# A helical minibinder against a peptidoglycan ligase

A lone tryptophan sits on a strand of the target site, with nonpolar side chains beside it and charged groups farther out. The target is UDP-N-acetylmuramoyl-L-alanyl-D-glutamate-2,6-diaminopimelate ligase from the Parcubacteria group, possibly a single domain of it.

Target sequence: MIKIVIVNNFQENRINQLIQRVFSKNFPTEILVTHINNLKNVILGNNNLYVIYNSDDDSINKIIKEIDCQKIDFGFNDEADFKVSDANITNDAINFKLNFKGNSVPIWLKNDSHTNNADEIYNFLSIICAGNLLGLNIIEISESLNG

Starting 94-residue minibinder: DKKLEFFRKQLLKRIKEAGRYKPGVEERLEWLLKQFLKLIESLGREGKSEEYAREMIKDFGIYLYLKYGLDPEDPIMQELFKFAFERFLEVKNQ

Here is the predicted structure of the unmutated complex.
Amino acid sequence: MIKIVIVNNFQENRINQLIQRVFSKNFPTEILVTHINNLKNVILGNNNLYVIYNSDDDSINKIIKEIDCQKIDFGFNDEADFKVSDANITNDAINFKLNFKGNSVPIWLKNDSHTNNADEIYNFLSIICAGNLLGLNIIEISESLNG
Amino acid sequence: DKKLEFFRKQLLKRIKEAGRYKPGVEERLEWLLKQFLKLIESLGREGKSEEYAREMIKDFGIYLYLKYGLDPEDPIMQELFKFAFERFLEVKNQ
């Protein structure tokens, strides 16, 4: 039964790979990733779903505010529910501080992309946020992301 | 090189004593220490403040505590923090 919907317009395949890596054994059917334009169809009036999205993306922000759903956001912005700070990206590693509910948790992850861009941070945040909503510990989720 | 291997061995011993050992910990710990040192050196090259470097070292210690139960007050952890900060200063002052 779907409990969480991750909204992402460009990285759906990568996010699906990470969902399978982290959640396939314990939550095989609970998490779906979808494009913002499909979100209303996925929700279909289900008030028990949580929608997870990148609030640094203004194109998503404009649409999602018009959709009646439970919302949890992530990003670098100060208003994000799951806020990233102190991010460092090298070819081999990504490290950052994750701030949520007044707590700060350092995260160290392999950089599978071997590029110096923020897309993989957002992909990891989608998975960490989803796992935390399902009751998993942030460190446990982050370590599962490393394989 | 020899310093990182010393820390890896001593920390692995502490991880086992804390009951946090799992298959793959040796390789993961080695990776973490290498990436941490690379981060510290990059902070030095970029001319970051001492305050920022100390915060990043503290954060790494918090991660090791959360993941492996490594006590930040343990003498080995204190030696690691000192080594990292001295390396930061050494690189920054080049």

Every structure and every effect on binding described here comes from computational prediction, not measurement.

Binder helices 2 and 3 surround the tryptophan, target W108, with L32, Q35, L39, F60 and Y63. Salt bridges join binder R28 and K67 to target E143, binder K38 to target D92, and binder E55 and D59 to target K97. Each candidate is made from, and compared with, the best design so far, called the working design.

## 1. Q35F/F36L/K67Y

Our model suggests that Q35F/F36L/K67Y greatly hinders recognition of the target. On helix 2, F35 adds contact with target N95, while position 36 still only grazes W108. On helix 3, Y67 lies against target I139 and E143 but cannot form lysine's salt bridge. Binder L32 also loses target W108, and binder Y63 loses I139, so the substitutions may together disturb the surrounding fit.

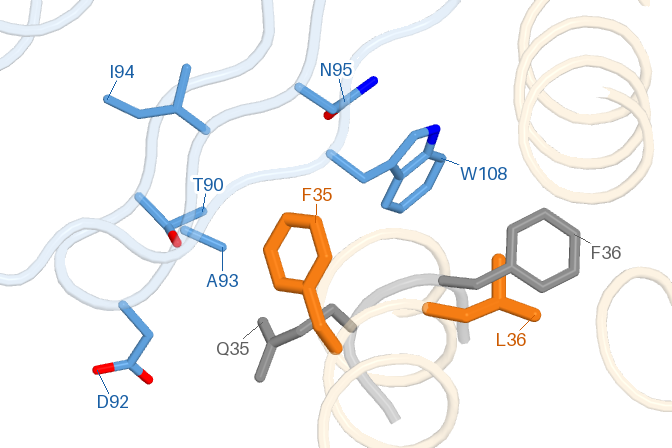
Q35F and F36L near target A93, N95 and W108, with old side chains gray, new ones orange and target residues blue. Each close-up shows one of several predicted models, with close polar atoms joined by dashes; a bond that most other predictions lack is treated as absent in the text.

## 2. Q35N

Predicted binding to the target, given Q35N, rises. The shorter amide keeps target A93 but leaves W108, which binder W31 now touches. Trimming one methylene may let helix 2 settle more comfortably, even though binder K67 loses its salt bridge to target E143. This candidate becomes the working design.

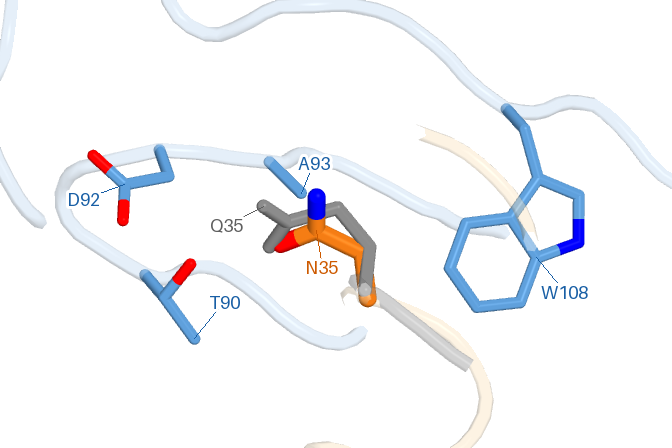
Q35N beside target A93 and W108.

## 3. M56Q

With M56Q, modelled binding is probably indistinguishable from that of the working design. Methionine on helix 3 rests against target D86, whereas glutamine only brushes D86, N88 and N95. The new amide appears to find no firm partner, and it is not adopted.

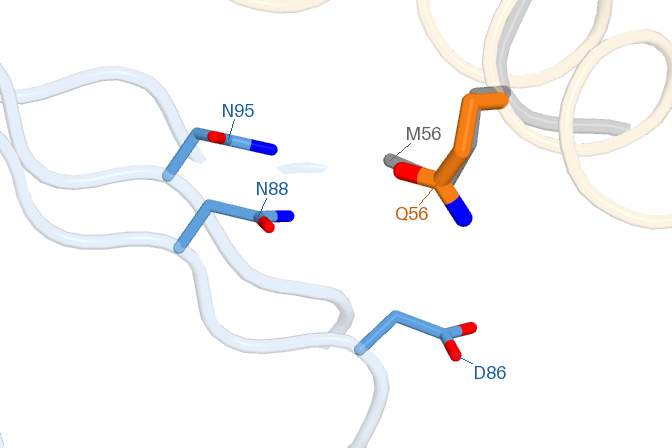
M56Q beside target D86, N88 and N95.

## 4. L39E/Y63Q/K67R

If the binder takes on L39E/Y63Q/K67R, its engagement is expected to be severely impaired. In the working design, L39 covers target N88 and W108, Y63 spans P106, W108 and I139 and hydrogen-bonds to E143, and K67 meets I139 and E143. The candidate cannot be placed reliably, so its contacts are unknown. Losing nonpolar cover around the tryptophan is a plausible cause.

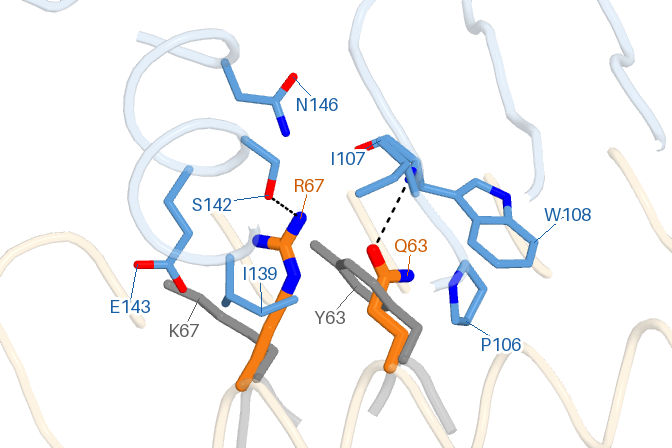
Y63Q and K67R near target P106, W108, I139 and E143.

## 5. N35D/F36K/D59N

The thing to know about N35D/F36K/D59N is that it sharply weakens the predicted interaction. Beforehand, N35 touches target A93, F36 touches W108, and D59 pairs with K97 while resting on P106. No dependable arrangement emerges afterward. New charges beside a nonpolar patch and the removal of a salt-bridging charge could both contribute.

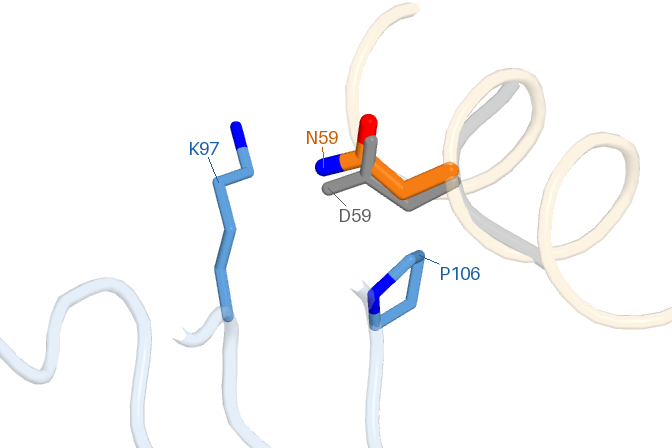
D59N near target K97 and P106, with the variant laid onto the earlier design's pose.

## 6. E86N

Our model suggests that binder E86N has no appreciable effect on recognition. This helix 4 position makes no lasting target contact as either acid or amide, which probably explains the indifference. The working design stands.

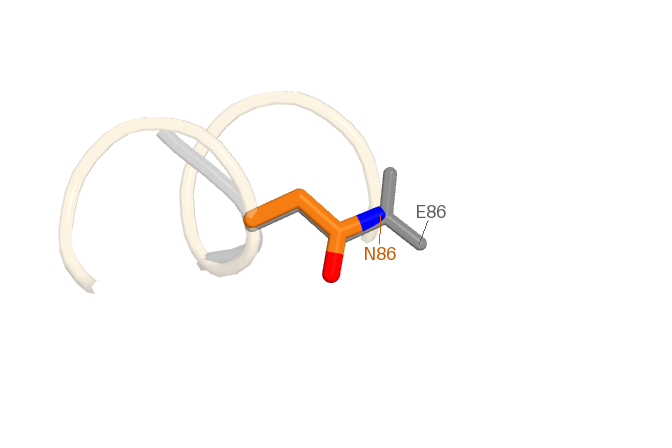
Binder E86N, with no target residue near enough to draw.

## 7. R28A/D59S/Y63H

Computed binding, given R28A/D59S/Y63H, drops steeply. Alanine on helix 2 gives up both of arginine's links, a hydrogen bond to the target W108 backbone and a salt bridge with E143. S59 keeps target P106 but loses K97. H63 stays against target W108 and hydrogen-bonds to the P106 backbone, yet no longer reaches I139 or E143. The new bond apparently cannot offset these combined losses.

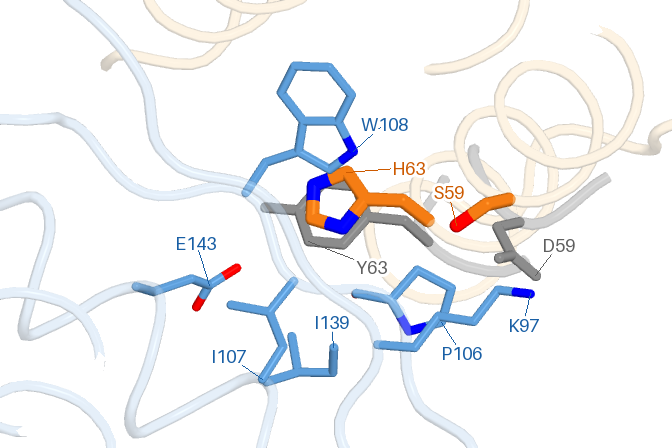
Y63H and D59S near target K97, P106, W108 and E143.

## 8. R28N/L39F/Y52E

With R28N/L39F/Y52E, the complex is predicted to be far looser than the working design's. N28 merely skims target K110, abandoning W108 and E143, and E52 on helix 3 loses tyrosine's packing and hydrogen bond with target D86. F39 spreads farther than leucine, onto target I89, T90, A93 and N95, while binder K22 picks up E143. Broader contact does not rescue the combination, although no single substitution can be blamed.

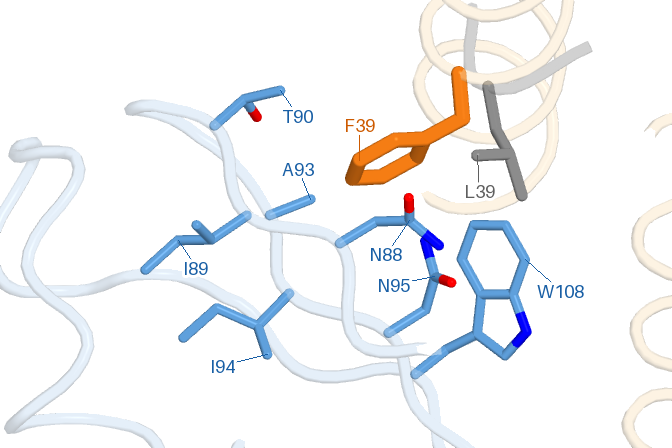
L39F among target N88, T90, N95 and W108.

## 9. F60V

If the binder takes on F60V, its modelled engagement is impaired. Both side chains reach target W108 from helix 3, so a lost partner does not explain the decline. Small, branched valine probably covers the indole less fully, and it is also less suited to a helix.

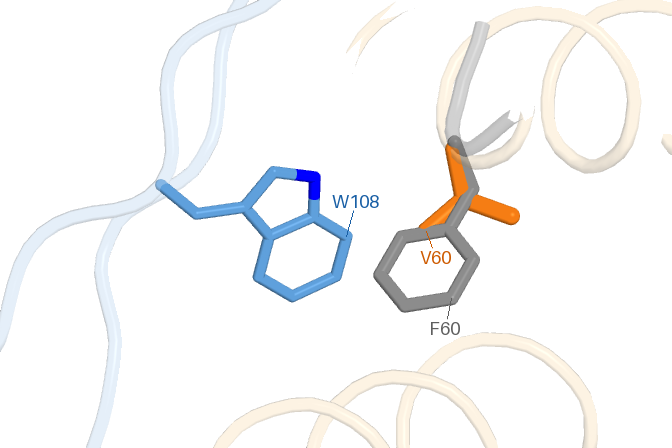
F60V beside target W108.

## 10. A18K/L37K/S42L

The thing to know about A18K/L37K/S42L is that it strengthens the predicted interaction. Positions 18 on helix 1 and 37 on helix 2 have no persistent target contact before or after. L42, unlike serine, lightly touches target I89 and T90. That may extend the nonpolar edge, but the contacts explain little of the gain. All three substitutions enter the working design.

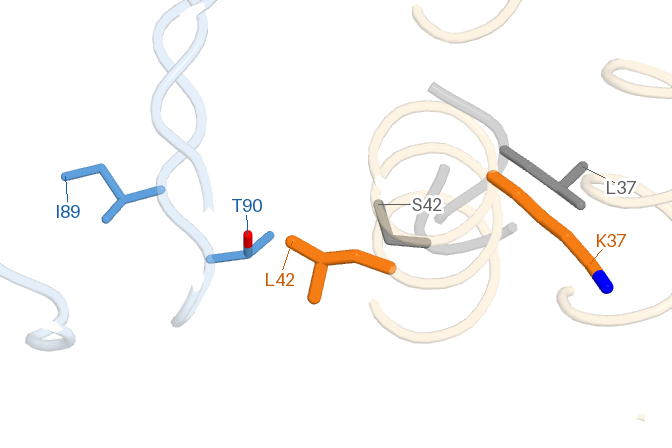
S42L and L37K with target I89 and T90.

## 11. F6Y

Our model suggests that F6Y leaves recognition essentially unchanged. Neither ring at this helix 1 position engages the target steadily, so the added hydroxyl presumably has little to offer. F6 stays.

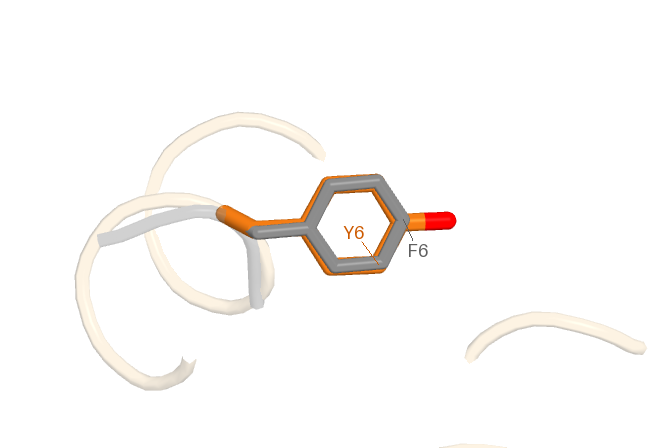
F6Y, with no target residue within drawing distance.

## 12. V25T/E55N/M56Q

Predicted binding, given V25T/E55N/M56Q, rises. Position 25 on helix 2 remains off the interface. E55 had paired with target K97 but also lay near the like-charged D86; neutral N55 instead hydrogen-bonds to D86. Q56 replaces methionine's packing with hydrogen bonds to target N88, N95 and the D86 backbone.

M56Q alone made no clear difference in candidate 3, so its bonding seems to depend on context, perhaps on relief of the neighboring repulsion. The contributions are not isolated, and all three substitutions are carried forward.

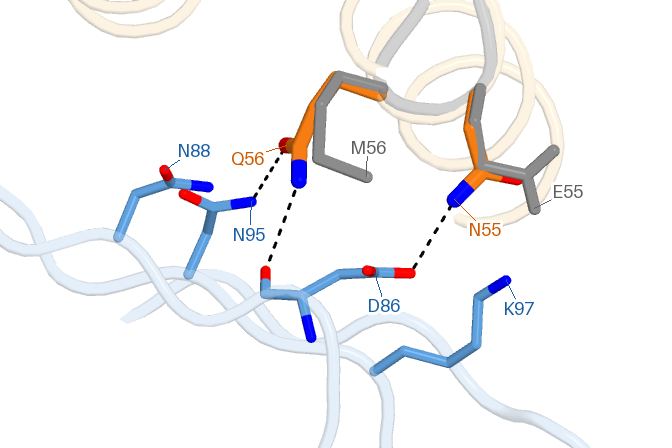
M56Q and E55N near target D86, N88, N95 and K97.

## 13. L39H

With L39H, binding is expected to be much looser than in the working design. Histidine still meets target N88 and W108, but binder Q56 loses its hydrogen bonds to D86, N88 and N95. A rigid, polar ring on helix 2 thus appears to upset the network formed by helix 3. Leucine is retained.

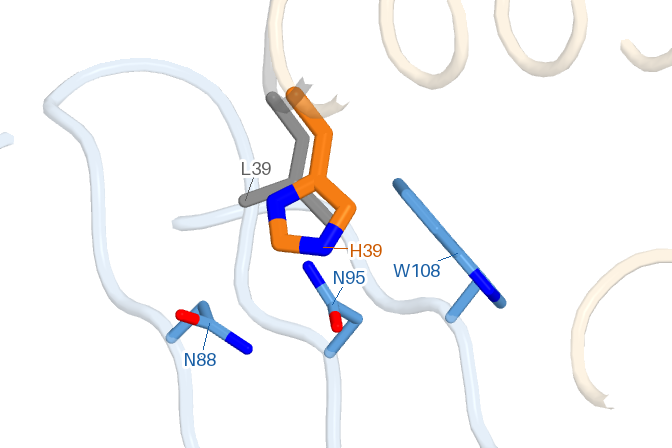
L39H beside target N88, N95 and W108.

## 14. N35F/L39A/D59E

If the binder takes on N35F/L39A/D59E, its computed engagement is greatly impaired. The substitutions enlarge the side chain facing target A93, shrink the one covering N88 and W108, and lengthen the acid paired with K97. A shape mismatch is plausible, but the model offers no trustworthy placement to confirm it.

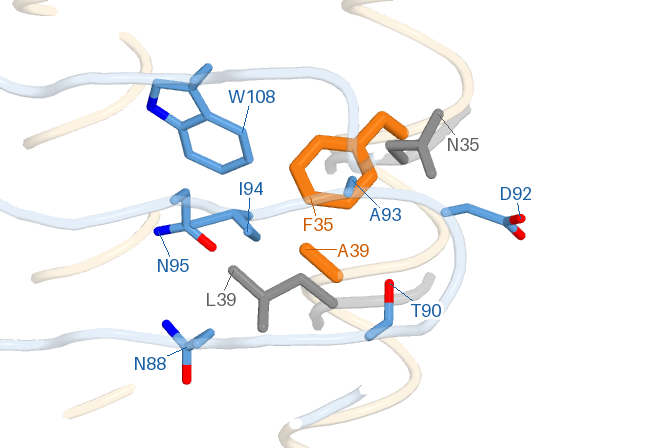
N35F and L39A near target N88, A93 and W108.

## 15. R28H/N35K/Y63S

The thing to know about R28H/N35K/Y63S is that it greatly weakens the modelled interaction. H28 loses arginine's links to target W108 and E143 and only grazes N146. S63 scarcely reaches target P106 and W108, where tyrosine also covered I107 and I139 and bonded to E143. New salt bridges, from binder K35 to target D92 and binder K22 to target E143, seem to be poor compensation.

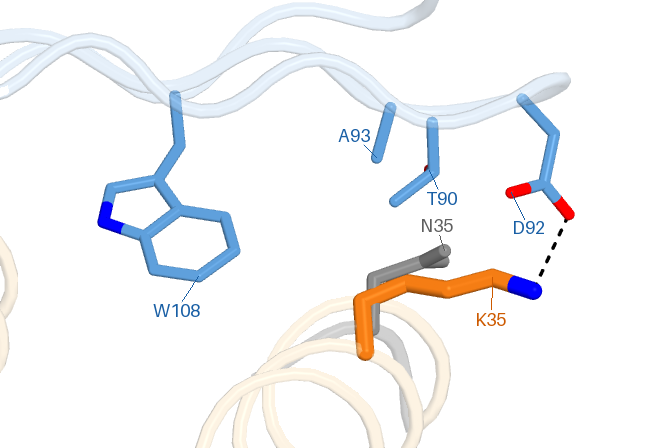
N35K near target D92, A93 and W108.

## The resulting design

Candidate 12 is the best overall and is predicted to bind far better than the starting design. It carries A18K/V25T/Q35N/L37K/S42L/E55N/M56Q.

Final sequence: DKKLEFFRKQLLKRIKEKGRYKPGTEERLEWLLKNFKKLIELLGREGKSEEYARNQIKDFGIYLYLKYGLDPEDPIMQELFKFAFERFLEVKNQ

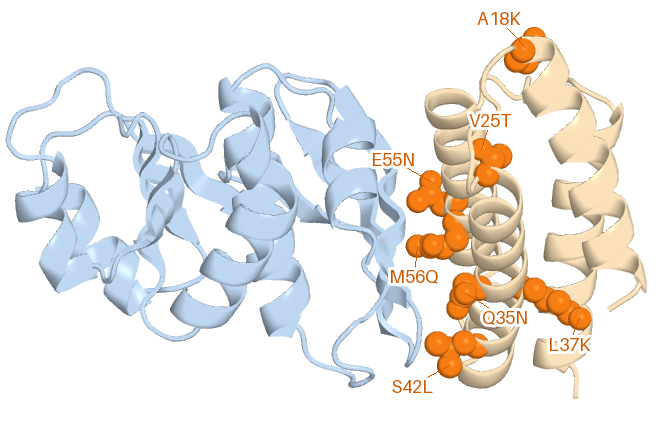
The whole final complex, with the target pale blue, the binder pale orange and side chains that differ from the start as orange spheres.

## What the target wants

The predictions favor a nonpolar enclosure for target W108, built from binder L32, F36, L39, F60 and Y63, with W31 alongside. Single substitutions support leucine over histidine at 39, phenylalanine over valine at 60, and compact asparagine over glutamine at 35.

Around this core, the favored design matches polar groups to specific partners. Binder R28 holds the target W108 backbone and E143, the Y63 hydroxyl also reaches E143, and binder D59 and K38 pair with target K97 and D92, respectively. Neutral amides at binder 55 and 56 suit the patch formed by target D86, N88 and N95. Support for R28, D59, Y63 and the amide pair comes from combined substitutions, and K38 was never varied.

The predictions disfavor combinations that shorten binder R28 or Y63, place charge at 36 or 39, or put bulky side chains at 35, even when new contacts appear elsewhere.